Target, a structural protein from Porphyromonas: MSTPRGIRNNNPGNLRVSHANNWRGKLTGSAKKDKAFEEFETLHYGYRALLILLRTYITRYNLRTLRQVLTRYAPPNENNTESYITSAYKLSGIPLGQYLNVNDKETLCKLAHAISHVENGVYVGTMNDVYTAWEMI

Starting binder, a nanobody: EVQLVESGGGVVQPGGSLRLSCAASGSTYRFYFMAWYRQAPGKQRELVALIIGRSVTSSADSVKGRFTISRVNAKDTVYLQMNSLRPEDTALYYCYMEARADGREYGYWGQGTLVTVSS

This is the structural model for those sequences.
Amino acid sequence: MSTPRGIRNNNPGNLRVSHANNWRGKLTGSAKKDKAFEEFETLHYGYRALLILLRTYITRYNLRTLRQVLTRYAPPNENNTESYITSAYKLSGIPLGQYLNVNDKETLCKLAHAISHVENGVYVGTMNDVYTAWEMI
Amino acid sequence: EVQLVESGGGVVQPGGSLRLSCAASGSTYRFYFMAWYRQAPGKQRELVALIIGRSVTSSADSVKGRFTISRVNAKDTVYLQMNSLRPEDTALYYCYMEARADGREYGYWGQGTLVTVSS
């Protein structure tokens, strides 16, 4: 059985390669093997990137509900976005009506961990791994 | 190749209305994210409103209830209906669109259309 891409890549959110982002700890050059998705040196760097992206959604794009954030993260042209939102809600326990706060470590880390499960079929790492990555921001 | 062309800017009195439009050309990609930004003299460019997919929207608190973003389904055209305009809405308004293709994200900016709200 093959290891899920996000686990193999230390990229729990399956972040795509983007010229707009120079993520700390991403693999480059001959070390990089996945042309479409980022690869990170460690799981913590992968979660750090995901957390920063979620915070950017809130601060730069004023996306403050689970629906708004996840529709940007997993848009309908490539995803079953409604299923993604439902799964993330159930996995994270974040109320659908709750506004996300960029400084709410607990809520954003729960969301990031839930995203890892939706992307990979299992949780990637522990909540302590996600908290560690938060502190690396 | 990909070009975003804004239109609909102009001079209007306080309390007036304008509708901005932006059309993309030269792309085979569908744009999933469309937004309007604005930049007033001496200030940083700021988000005004956005639409994701067909209908998920968000807008800046300063324009909430006055500005409405919408798009034409099946076209890469986005609109900004601006009502109850105020002098502080005076700015250069930019269209921005994103697409995903081949595992990558692409973002494009228009050249801007000027909106002036003056008494």

The site combines target helices carrying Tyr61, Gln68, Thr71 and Arg72 with loops around Arg16 to His19, Asn62 to Leu63, and Pro75 to Glu78. Residues are numbered sequentially along each chain, without an antibody convention. All structures and outcomes here are computed, with no assay behind them.

The starting design, our initial lead, lays CDR2 along target Asn62, Leu63, Gln68 and Thr71. CDR1 and CDR3 meet the region around target Arg72 and Pro75, while framework Leu47 rests on target Tyr61. Every substitution is in the binder, and each mutant is compared with the current lead.

We begin with R100S in CDR3, which reduces predicted binding. Arg100 forms a salt bridge with target Glu78, lies against Pro75 and hydrogen-bonds to the backbone of Arg72 and Tyr73, despite the nearby positive charge of Arg16. The mutant has no reliable pose, perhaps because little in this design makes up for the long side chain.

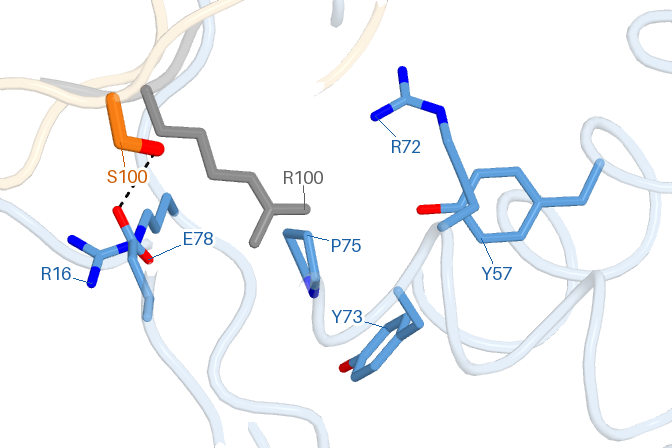
R100S near target Arg16, Arg72, Tyr73, Pro75 and Glu78, with the old side chain gray, the new one orange and target residues blue. Here and below, any dashes link polar atoms that lie close in one sampled model; only those that persist from model to model count as bonds in the text.

With E105L, also in CDR3, predicted binding is essentially unchanged. Glu105 only grazes target Val17 and His19, and leucine grazes Val17, so neither seems to contribute much in this pose. The lead stays.

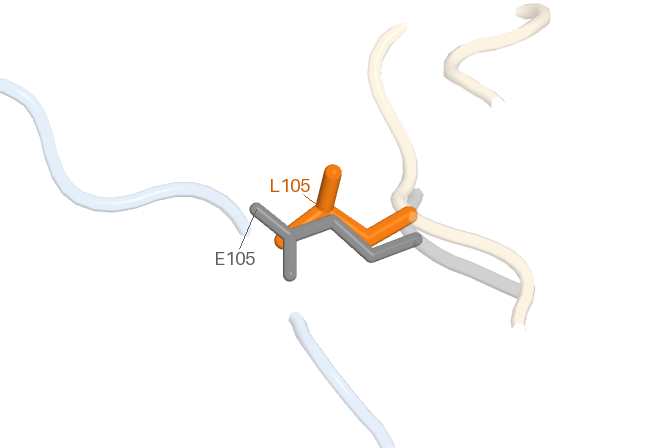
E105L, with no target residue close enough to be drawn.

Next door, R104E scores below the lead. Arg104 makes only glancing contact with target Val17 and His19, yet the charge reversal leaves the placement uncertain. Such light contacts do not explain the loss.

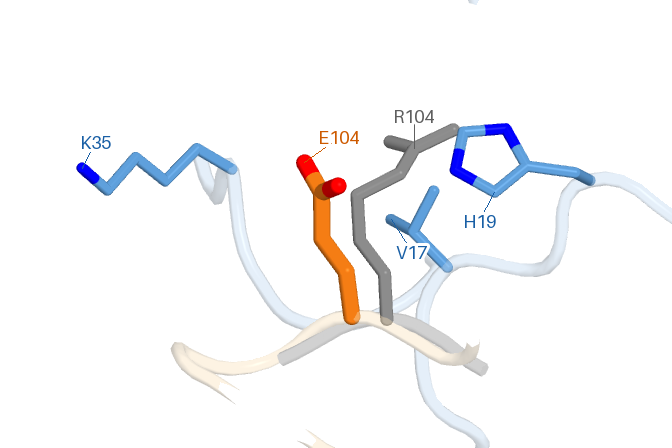
R104E beside target Val17, His19 and Lys35.

Pairing I52V in CDR2 with R100S ranks worse. Ile52 fits against target Leu63, Thr71 and Arg72, and valine is one carbon shorter. No dependable pose emerges, so this trim does not rescue the removal of Arg100 here.

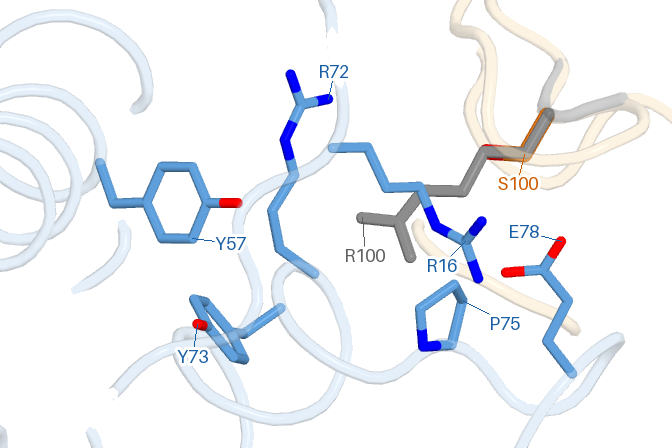
R100S near target Arg72, Pro75 and Glu78, with the mutant laid onto the earlier pose.

The CDR2 pair L50I and S55D improves predicted binding and becomes the current lead. Leu50 touches target Tyr61 and Leu63, whereas isoleucine, which branches closer to the backbone, keeps only Leu63. Position 55 has no stable contact as serine or aspartate. The contacts give no clear reason for the gain.

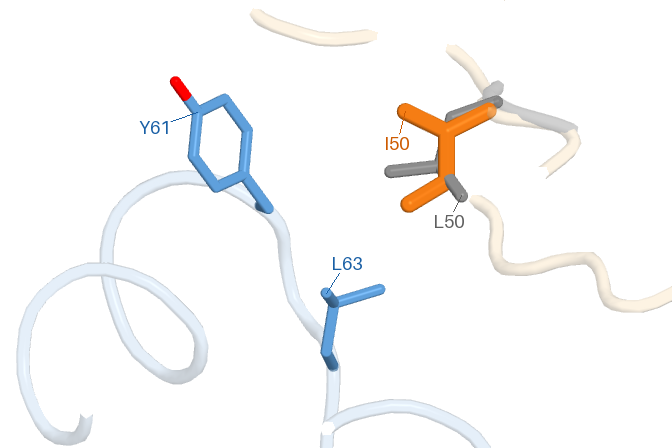
L50I beside target Tyr61 and Leu63.

Combining F33A in CDR1 with I52V and R100S is predicted to be advantageous, and all three are carried forward. Phe33 lies against target Tyr61 and Arg72, while alanine merely brushes Arg72. Val52 keeps the partners of isoleucine. Ser100 hydrogen-bonds to target Glu78 and removes a positive charge from beside Arg16 and Arg72.

Around them, binder Tyr32 settles against target Arg72, binder Ser58 and Glu98 gain hydrogen bonds to Asn62 and Tyr61 respectively, and binder Ile50 leaves Leu63. Removing the phenyl ring may let the loops reseat. However, L50I and S55D have also arrived since I52V and R100S were first paired, so F33A cannot take sole credit.

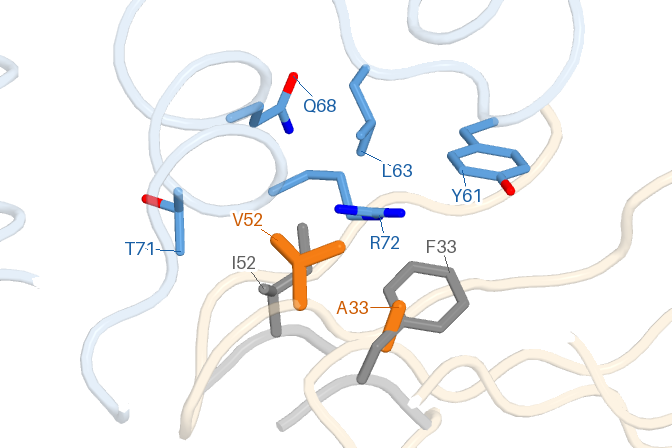
I52V and F33A near target Tyr61, Leu63, Thr71 and Arg72.

The mutant with I50L, G53M and Y106F ranks far worse. In the lead, Ile50 now rests on target Tyr61, Gly53 skims Thr71 and Pro76, and CDR3 Tyr106 leans on His19. The mutant cannot be placed reliably. Methionine might crowd a spot where glycine has no side chain, but the three effects are inseparable.

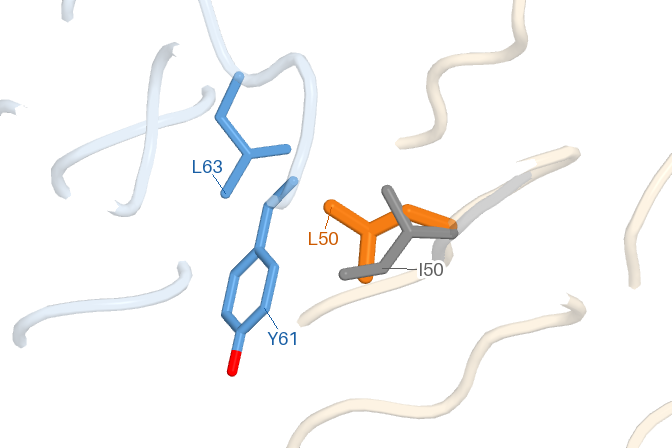
I50L near target Tyr61 and Leu63, with the mutant laid onto the earlier pose.

V56A in CDR2 sharply reduces predicted binding. Val56 nestles against target Gln68 and Thr71, and with alanine the pose becomes uncertain. Because this substitution stands alone, the loss belongs to position 56, whose branched side chain probably supplies needed packing against the helix.

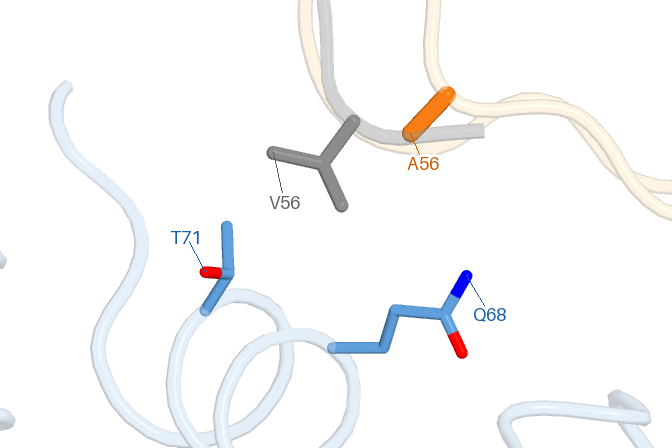
V56A beside target Gln68 and Thr71.

Together, S58T and E105R score far below the lead. CDR2 Ser58 hydrogen-bonds to both the side chain and backbone of target Asn62. Glu105 has by now come to lie against target Arg16, pair its backbone with Val17 and form a salt bridge with Arg72. The mutant has no convincing pose: threonine may crowd Asn62, or the new arginine may be repelled by the target's arginines.

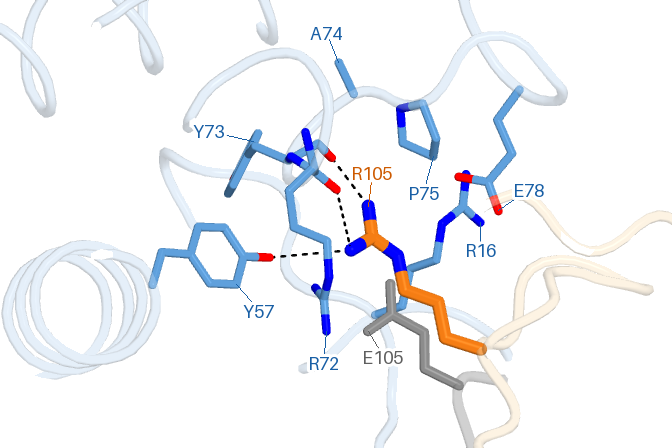
E105R near target Arg16, Arg72 and Glu78.

V52T with G53M is predicted to be very damaging, and leaves no trustworthy pose. Threonine resembles valine in shape but would bring a hydroxyl to the surface formed by target Leu63, Thr71 and Arg72. Methionine again adds bulk near Thr71 and Pro76. Either could be responsible.

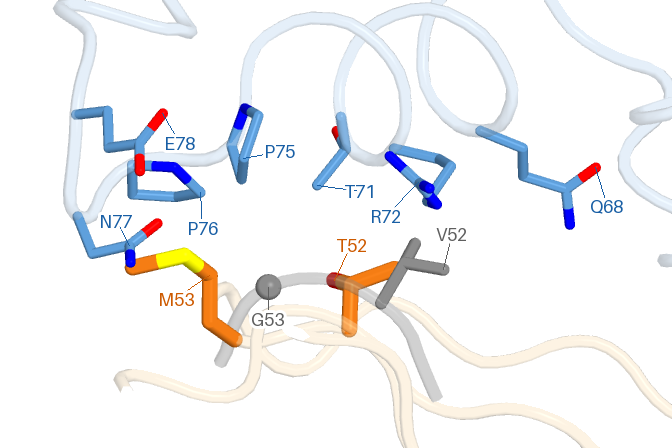
V52T and G53M near target Thr71, Arg72 and Pro76, with the mutant laid onto the earlier pose.

For T57N plus R104Y, predicted binding is greatly reduced. CDR2 position 57 keeps its backbone hydrogen bond to target Gln68. Tyr104 touches target His19 as well as the Val17 that arginine reached, and binder Val56 gains Arg67. Meanwhile binder Val52 loses Leu63, and Glu105 loses its backbone pairing with Val17. These losses may outweigh the added packing.

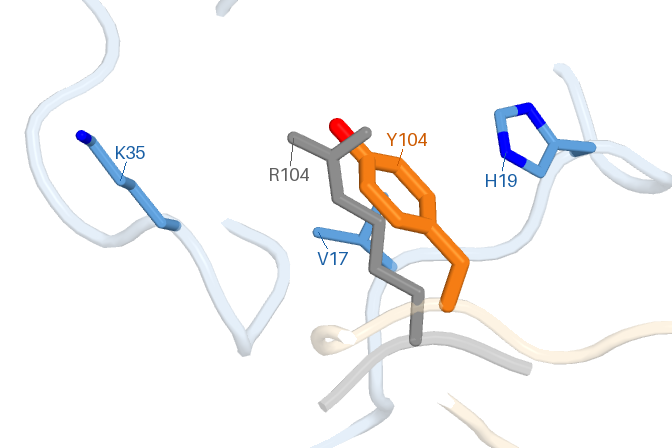
R104Y beside target Val17, His19 and Lys35.

A33T with Y106H ranks worse. Threonine presses on target Arg72, which alanine only brushes, while histidine gives up the tyrosine's contact with target His19. Binder Tyr32 trades Arg72 for Pro76 and Val56 gains Arg67, but binder Glu98 and Glu105 lose their packing against Tyr61 and Arg16 respectively. Filling space at position 33 may displace its neighbors, though the missing tyrosine could matter as much.

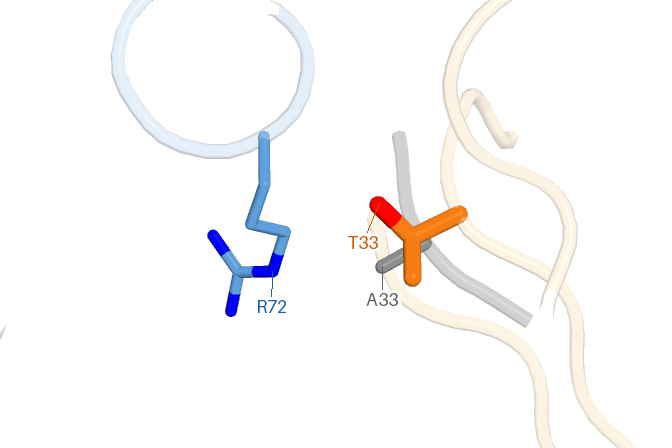
A33T beside target Arg72.

The pair S58N and E98F scores far below the lead and cannot be positioned with confidence. CDR3 Glu98 touches and hydrogen-bonds to target Tyr61 and forms a salt bridge with Arg72. Phenylalanine can supply neither polar interaction, and asparagine may be too long to repeat serine's bonds to Asn62.

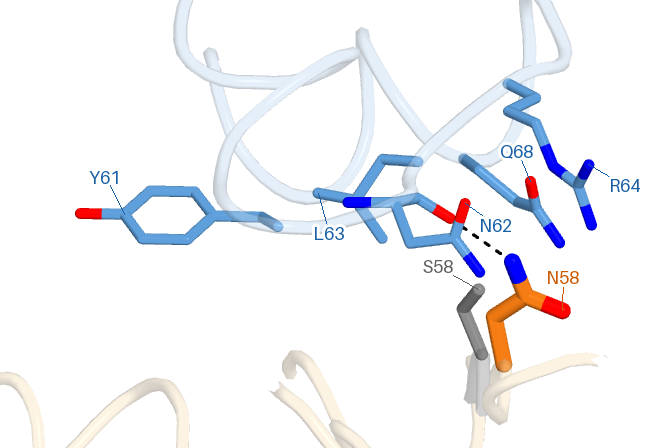
S58N near target Tyr61, Asn62 and Leu63.

Making I50L, R104E and E105L at once greatly reduces predicted binding. They alter the side chains facing target Tyr61, Val17 and the Arg16 and Arg72 pair, respectively. No reliable pose remains to show which matters most, although R104E was already unfavorable by itself in the starting design.

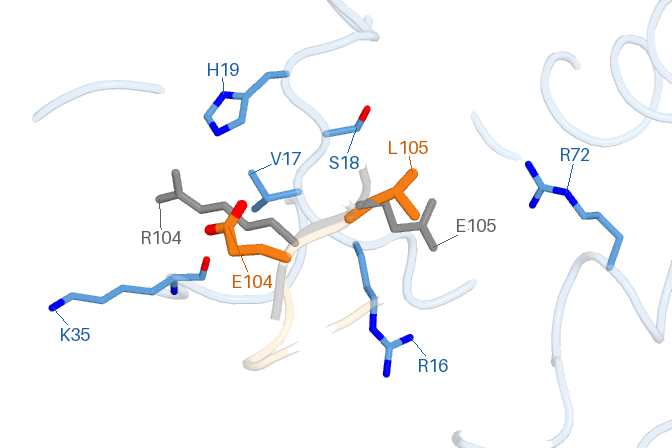
E105L and R104E near target Arg16, Val17, His19 and Arg72.

E105L alone, on the current lead, improves predicted binding and is kept. Leucine gives up the salt bridge to target Arg72 and the contact with Arg16, but retains the backbone pairing with Val17 and lies against Ser18. In CDR1, the Phe31 backbone gains a hydrogen bond to target Asn77, and Tyr32 gains bonds to Arg16 and Glu78. These gains apparently repay the lost charge pair. The same substitution was neutral when position 105 hardly reached the target, so its value seems to depend on the pose.

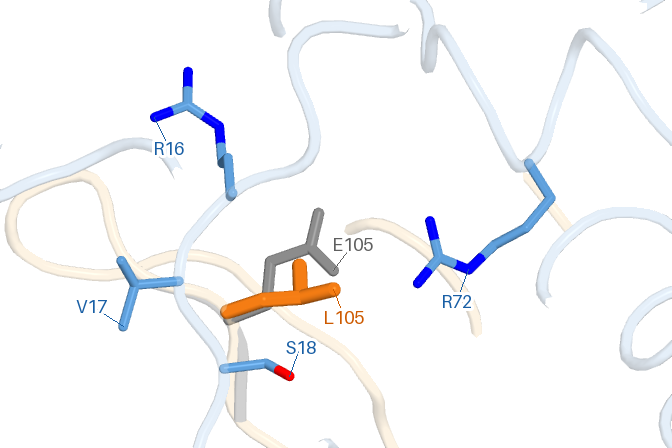
E105L near target Arg16, Val17, Ser18 and Arg72.

The CDR2 triple R54K, S58D and S59N ranks far worse. Arg54 only skims target Pro76, whereas both serines hydrogen-bond to Asn62, Ser59 through its backbone. The mutant's placement is uncertain. Larger side chains may disturb this close approach, which would fit the other losses involving position 58.

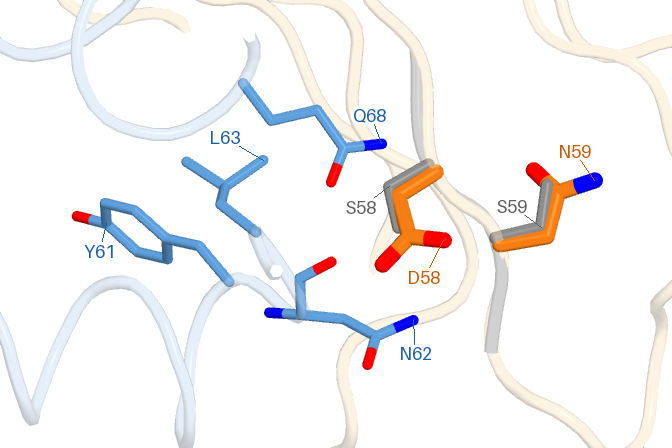
S58D and S59N near target Tyr61, Asn62 and Leu63, with the mutant laid onto the earlier pose.

R30K, V56P and G103N together are predicted to be highly damaging, with no dependable pose. CDR1 Arg30 lies against target Glu78, Val56 covers Arg67, Gln68 and Thr71, and the backbone of CDR3 Gly103 hydrogen-bonds to Arg16. Lysine preserves the charge, but proline constrains the backbone and asparagine is less flexible than glycine, so distorted loops are a plausible cause.

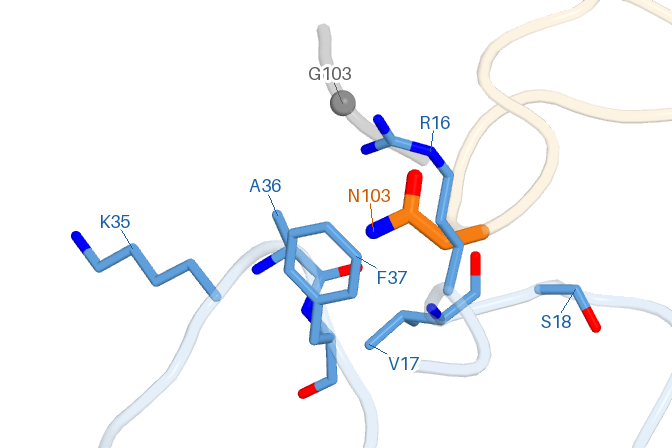
G103N near target Arg16, Val17 and Lys35, with the mutant laid onto the earlier pose.

The best design carries F33A, L50I, I52V, S55D, R100S and E105L. It ranks far above the start, and its modelled interface is confident.

Final sequence: EVQLVESGGGVVQPGGSLRLSCAASGSTYRFYAMAWYRQAPGKQRELVAIIVGRDVTSSADSVKGRFTISRVNAKDTVYLQMNSLRPEDTALYYCYMEASADGRLYGYWGQGTLVTVSS

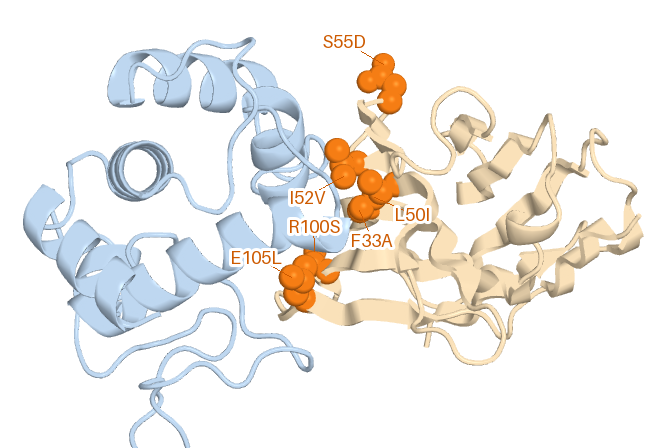
The whole final complex, with the target pale blue, the binder pale orange and side chains that differ from the start as orange spheres.

For this target, the predictions favor compact hydrophobic side chains in CDR2: Ile50 joining framework Leu47 on target Tyr61, Val52 against Leu63, Thr71 and Arg72, and Val56 against Arg67, Gln68 and Thr71. Beside them, binder Thr57 bonds through its backbone to Gln68, and the small serines at 58 and 59 hold Asn62.

Around target Arg72 and Glu78, the favored binder arrangement is an aromatic hydrogen-bond partner at 32, an acid at 98, and small residues at 33 and 100, with Ser100 succeeding only in combination. Along the target loop from Arg16 to His19, it is binder Gly103, Arg104, Leu105 and Tyr106, which mix backbone hydrogen bonds with packing.

The clearest things to avoid are shrinking Val56 to alanine and reversing the charge of Arg104, each unfavorable alone. The predictions also discourage bulk at 53 or 58, a polar residue at 52, phenylalanine at 98 and arginine at 105, though these were tried only alongside other substitutions.